The surface this binder covers is a broad groove, lined with leucines and aromatic side chains and edged by loops rich in aspartate and glutamate. It belongs to an Actinomycetes protein annotated as containing a bacterial bifunctional deaminase-reductase C-terminal domain. Our 64-residue minibinder lays its second helix along the groove, with its first helix alongside.

Here is the target sequence, which may be one domain of the protein: MTAVTRYRFYTATTLDGFLADENDSLEWLFTKDIDETGPGNAGAFMEEVGAQVMGATTYLWVLDHEPHWLPQIPTFVFTHRSLKPVNGLVEFLSGDPSEFRELIGKAAGDRDVWITGGGDLAASFASAGMLDEVQVSIAPVLLGAGKPLFGGAVDLSLRTCDRNRDFLVATFDVIGPLAPD

And here is the starting binder: MTQFEKFYSDFLAFPQRRFERFMREVEENGDLSDEEIARTLRFRLAYLYLVLIIIAEVQAWNKQ

Modelled complex:
């Protein structure tokens, strides 16, 4: 009997759904207090994760700015480029996420897959039926504009919500595509 | 200093300040077991990794 692999988008955001302001600032996150062991904390999330997926820009940016970074779990980088893996846990994929459902699920084992961002790759995973959960820590900030939390449309159902100091922590089950009609 | 360089510098400073605050709290509490200290450090590292990923995702968004 094999466990059903869950695909989870997990991040922090402003109340109005941005990752950064128009100047790429994350001051909204850095200036707010959070209990790093409270509801929604990254440590507990990462204990449930057995694999992560990201795009090439994210992968290369992290390597360029944290030269000692060595991924500790299977890491799938979606790209058309020929890149060198930083260690044996990194694998480069090209194509629709559904082509790799078995590969990624086996790598994750009995744990979940973290979709690291909400851009085009996350939308591809959602379209493939490979987005099961959205969990956000919502800061008490309205930016009005900036870099969006998520670049696609999905329908959600609230599973839980909690408070972590001034953050609202919400976990949603993904119902599926947002109804066209 | 460019806005990007300032942002990167602030990122490095925030992890260090949070770690230093944690170590002061540990010294003031005195009752934490080695296991509790290790777990709390892992949680702080996980938070720092999440922040690093969010910053990188902002860059990915800019390239779209």
């Amino acid at each position: 009997m094999t466990a059903v692999t869950r695909y989870r988008f997990y991040t922090a955001t402003t109340l109005d759904g941005f990752l950064a302001d128009e100047n790429d600032s994350l001051e909204w996150l850095f200036t707010k207090d959070i209990d790093e062991t409270g509801p929604g904390n990254a440590g507990a999330f990462m204990e449930e994760v057995g694999a992560q997926v990201m795009g090439a820009t994210t992968y290369l940016w992290v390597l360029d700015h944290e030269p000692h970074w060595l991924p500790q779990i299977p890491t799938f980088v979606f790209t058309h480029r020929s890149l060198k893996p930083v260690n044996g846990l990194v694998e480069f994929l090209s194509g629709d996420p559904s082509e790799f459902r078995e590969l990624i699920g086996k790598a994750a084992g009995d744990r979940d897959v973290w979709i690291t961002g909400g851009g085009d790759l996350a939308a591809s995973f959602a379209s493939a039926g490979m987005l099961d959960e959205v969990q956000v820590s919502i800061a008490p900030v309205l930016l009005g504009a900036g870099k969006p939390l998520f670049g696609g449309a999905v329908d959600l159902s609230l599973r839980t919500c909690d408070r972590n100091r001034d953050f609202l922590v919400a976990t949603f089950d993904v119902i599926g595509p947002l109804a066209p009609d | 200093m460019t806005q990007f360089e300032k942002f990167y510098s602030d990122f490095l400073a925030f992890p260090q300040r949070r770690f230093e605050r944690f170590m002061r709290e540990v010294e003031e509490n005195g009752d934490l077991s080695d296991e509790e200290i290790a777990r709390t450090l892992r949680f702080r590292l996980a938070y720092l990794y999440l922040v690093l990923i969010i910053i990188a995702e902002v860059q990915a968004w800019n390239k779209q």

Every structure and outcome here is a prediction, with no binding measurement behind it. Each trial mutates the working design, meaning the best binder so far. Mutated residues are always the binder's.

We begin with F14E/N62Y. F14, on the first helix, only grazes target F30, while N62, near the end of the second, hydrogen-bonds to target D24 and K147. The pair underperforms in silico by a wide margin and is dropped. Y62 keeps both hydrogen bonds, and E14 has no lasting partner. Extra charge near an acidic surface or the bulk of tyrosine could be responsible, but we cannot separate them.

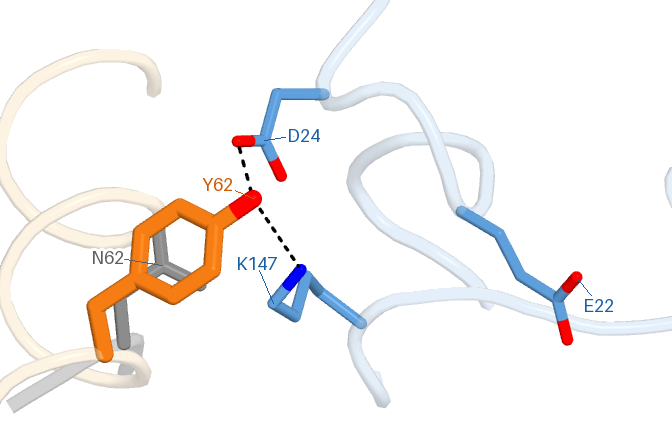
N62Y beside target E22, D24 and K147, with the old side chain gray, the new one orange and target residues blue. In every panel, a dashed line is a polar contact in that particular model; a bond that most other predictions lack is treated as absent in the text.

Trial 2 is F4E, early in the first helix, where the phenylalanine has no consistent target contact. The prediction is essentially unchanged, so we keep the starting binder. E4 lands near the like charge of target D64, apparently at little cost.

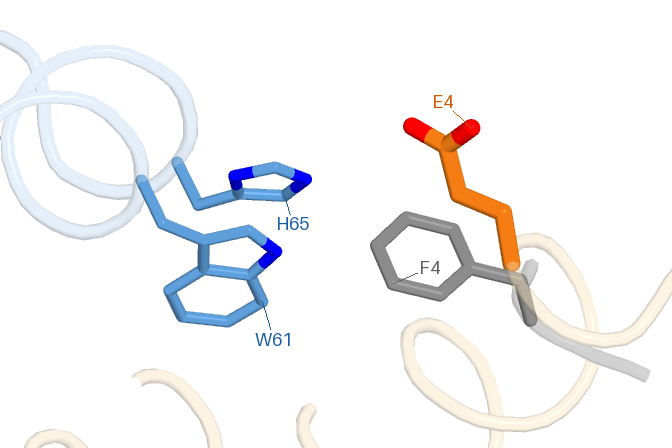
F4E with target W61 and H65.

Next door, Q3M replaces a glutamine that hydrogen-bonds to the backbone of target N23. This is computed to be neutral and is set aside. Methionine just brushes target S25, which suggests that the lost hydrogen bond contributes little.

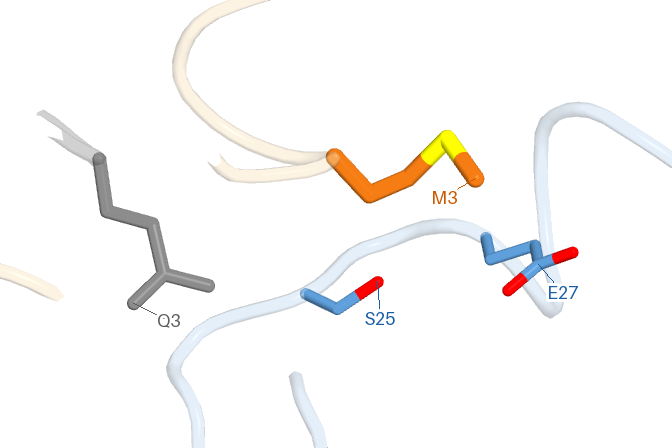
Q3M near target S25 and E27, with the old binder overlaid on the new pose.

In trial 4, P15R changes a first-helix proline that has no regular partner on the target. The mutation is predicted to stabilize the complex and enters the working design. R15 forms a salt bridge with target E66. That pairing plausibly helps, as may removing a proline, which interrupts a helix's backbone hydrogen bonds.

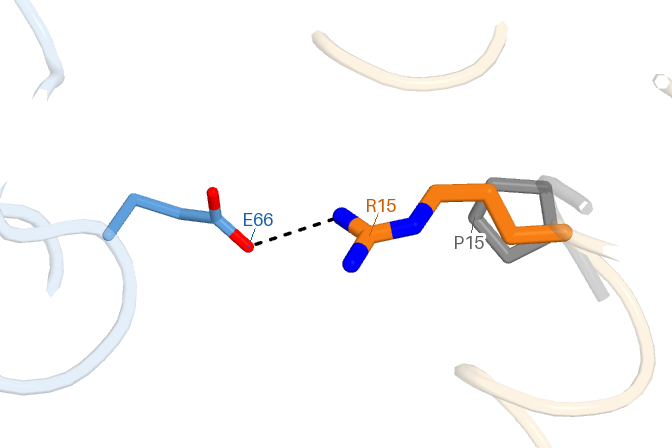
P15R and target E66.

On this background we return to F4E, with F4 now resting against target D24 and W61. The variant performs on a par with the working design and is not retained. E4 hydrogen-bonds to target W61, perhaps making up for the lost aromatic contact.

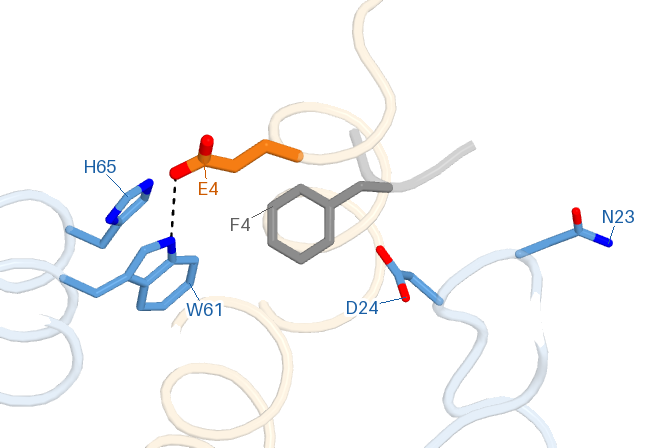
F4E among target N23, D24, W61 and H65.

Trial 6, W61F, concerns the binder's own W61, which lies against target loop residues G118, G119, P148, F150 and G151. The computed result is a tie, and tryptophan stays. Phenylalanine touches target K147 and P148, so a smaller aromatic ring seems adequate.

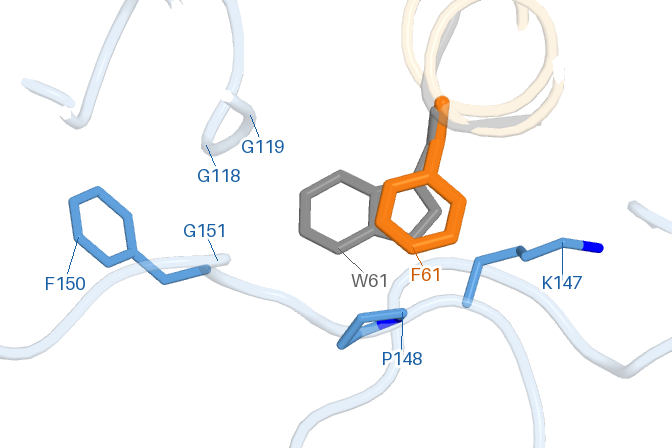
Binder W61F with target G118, G119, K147, P148, F150 and G151.

Q64N shortens the binder's last residue, which touches target D120. It makes no appreciable difference in silico and is left behind. N64 holds no persistent contact, suggesting that this terminal interaction is dispensable.

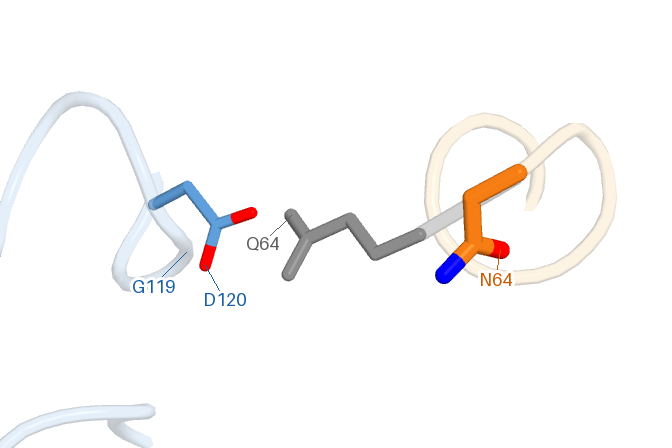
Q64N beside target G119 and D120.

Trial 8 combines V58I/Q59M on the second helix. V58 nestles among target L19, A20, D24 and K147, and Q59 leans on target W61. Together the mutations are computed to be unfavorable, and both are discarded. I58 trades target K147 for L26, M59 still meets target W61, and binder I54 loses target L19. The larger isoleucine may crowd a snug site, although methionine could share the blame.

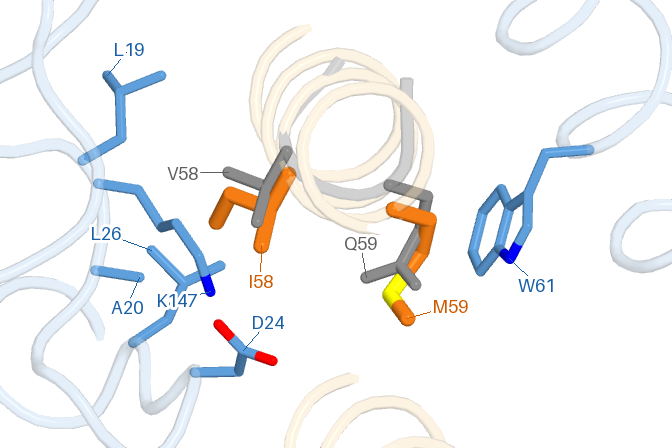
V58I/Q59M with target L19, A20, D24, L26, W61 and K147.

Earlier in that helix, R42P replaces an arginine that forms a salt bridge with target E47. This is predicted to destabilize the complex, so arginine remains. Proline finds no stable partner, and neighboring binder F43 loses touch with target A44 and E47. The likely costs are the missing charge pair and a disturbed helix.

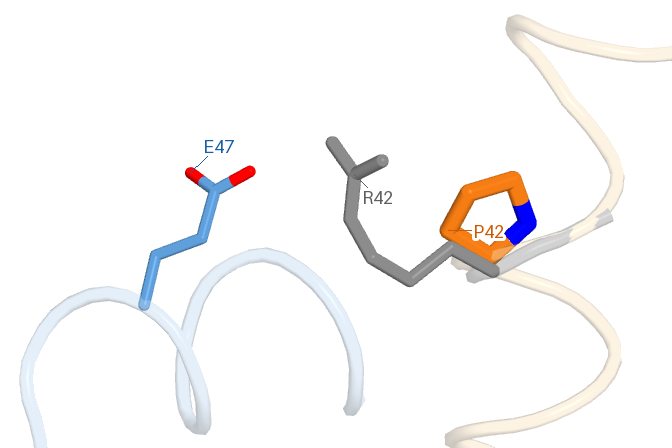
R42P and target E47.

Trial 10 is F7L, where the first helix meets target S25, L26 and F30. The variant outperforms the working design in silico, and F7L is carried forward with P15R. Leucine retains target L26 and F30, while binder Y8 gains hydrogen bonds to target E66 and the H65 backbone, and binder D10 reaches target F30. Some second-helix contacts disappear, but the smaller hydrophobic side chain may let the first helix settle more comfortably.

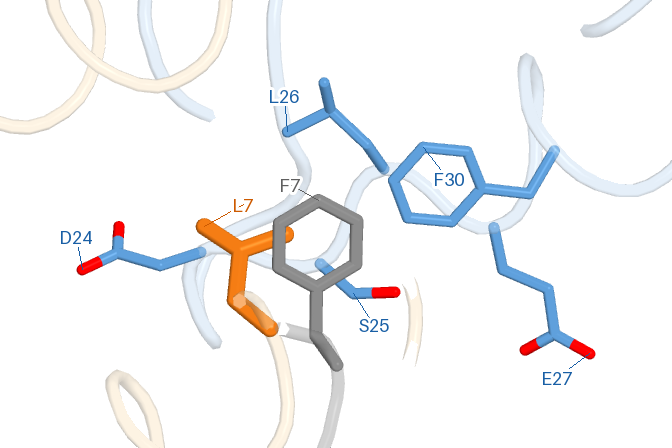
F7L against target D24, S25, L26, E27 and F30.

A56L enlarges a second-helix alanine facing target T58 and W61. The predicted effect is neutral, and we keep alanine. Leucine has the same partners while nearby contacts rearrange, so there appears to be room for bulk without a reward for it.

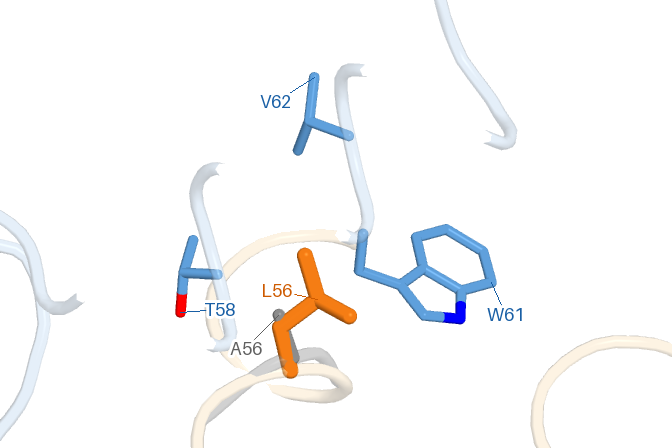
A56L with target T58, W61 and V62.

In trial 12, R18V removes a first-helix arginine that pairs with target D33 and E36 and hydrogen-bonds to the backbone of target I34. The two designs come out about level in silico, so R18 stays. Valine merely skims target E36, and binder R21 loses its bridge to target D33. R21 also moves away from the like charge of target R165, but the contacts do not fully explain the tolerance.

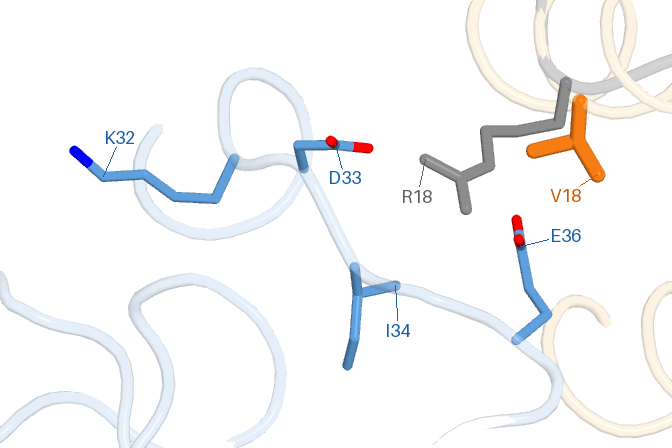
R18V beside target K32, D33, I34 and E36.

Trial 13 changes both helices with F4E/R44L. In the working design, F4 has no steady partner and R44 lies against target E36 without a salt bridge. The combination is computed to be favorable, and both mutations are adopted. E4 hydrogen-bonds to target W61, and L44 maintains the contact with target E36. Since F4E alone is neutral on earlier backgrounds, we might suspect leucine, a good helix former. But R44L is not tested alone, so the credit belongs to the pair.

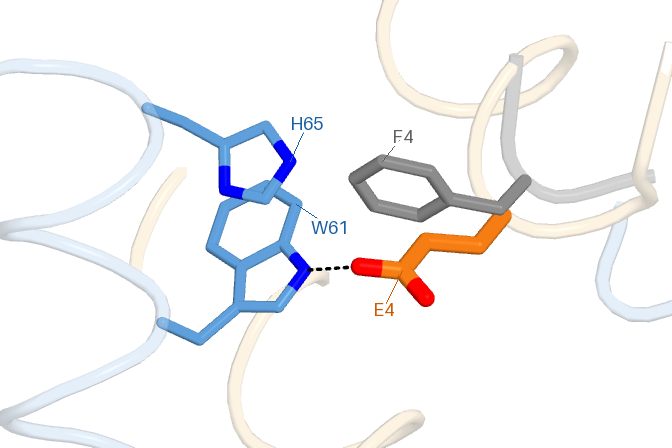
F4E with target W61 and H65.

E57Q removes a charge in the groove, where E57 hydrogen-bonds to target T58 and T116 and touches target G117. The prediction hardly moves, and glutamate is kept. Glutamine bonds to target T58 and the backbone of T116 and G118, suggesting that the charge itself is unnecessary.

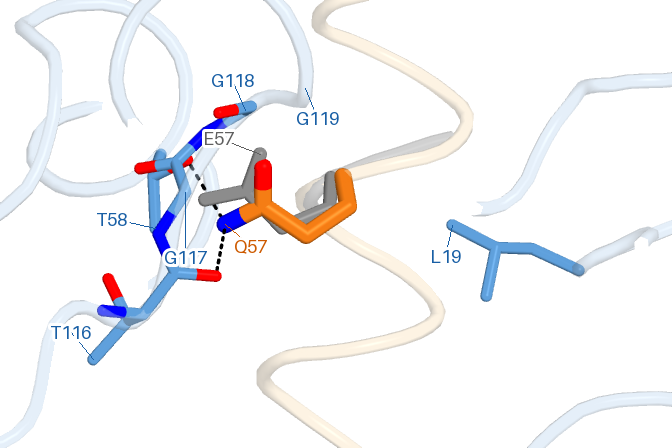
E57Q among target L19, T58, T116, G117, G118 and G119.

With F43S, we replace a second-helix ring spread across target E36, T37, N41, G43 and E47. The variant is modelled as roughly equivalent, leaving the working design unchanged. Serine touches only target E36, while binder T40 picks up target T37. Perhaps this largely polar rim offers an aromatic ring little advantage.

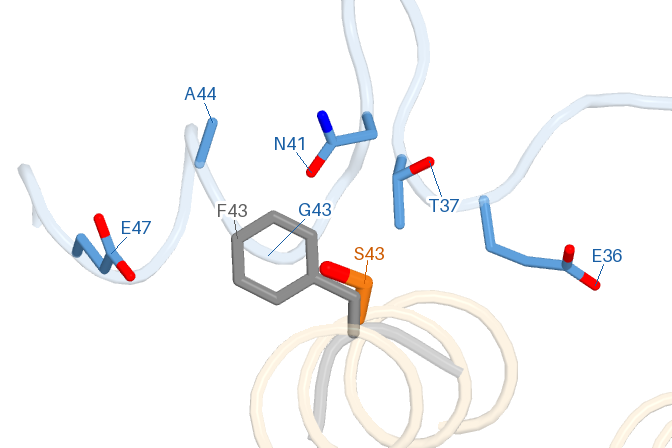
F43S with target E36, T37, N41, G43, A44 and E47.

Trial 16 is A56T/E57G. A56 sits against target T58 and W61, and E57 hydrogen-bonds to target T58 and T116. The pair brings neither gain nor loss in silico and is not adopted. T56 makes its own hydrogen bond to target T58, while G57 has only glancing contact with target L19, G118 and G119. Threonine may compensate, or the bonds from position 57 may simply be worth little.

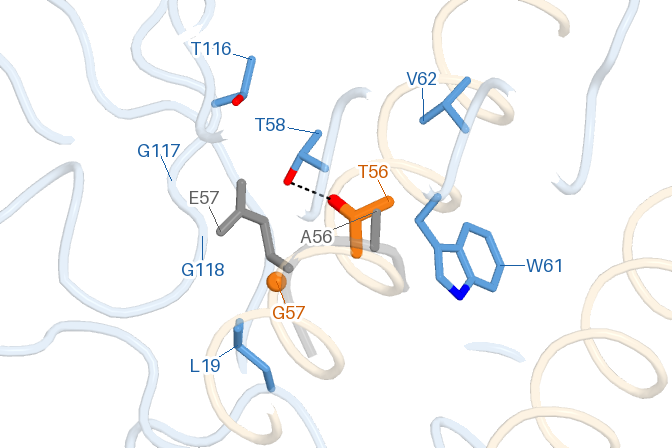
A56T/E57G with target L19, T58, W61, V62, T116, G117 and G118.

The best design of the series therefore carries F4E/F7L/P15R/R44L. It far outperforms the starting binder in silico, and its interface is predicted with confidence.

Its sequence is: MTQEEKLYSDFLAFRQRRFERFMREVEENGDLSDEEIARTLRFLLAYLYLVLIIIAEVQAWNKQ

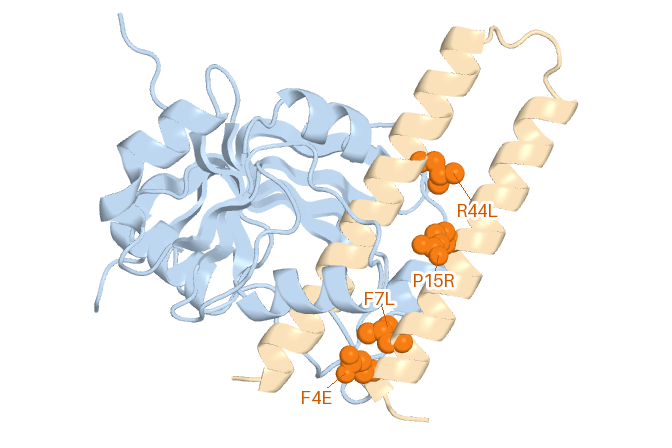
The final complex, with the target pale blue, the binder pale orange and side chains that differ from the start as orange spheres.

So what does this target want? The predictions favor a second helix that fills the groove with hydrophobic side chains: binder Y49, L50 and I53 around target W114, I54 against target L19 and L26, and L52 and I55 against target W61. That core is read from the models, since these trials leave it unmutated. Around it, they favor arginines at binder positions 15 and 42, opposite target E66 and E47, leucine at 7 against target L26 and F30, and glutamate at 4 together with leucine at 44.

Binder positions 3, 18, 43, 56, 57 and 64 tolerate the substitutions tried, and either tryptophan or phenylalanine serves at 61. The predictions argue against proline at helical positions 15 and 42, and against the combinations V58I/Q59M and, especially, F14E/N62Y.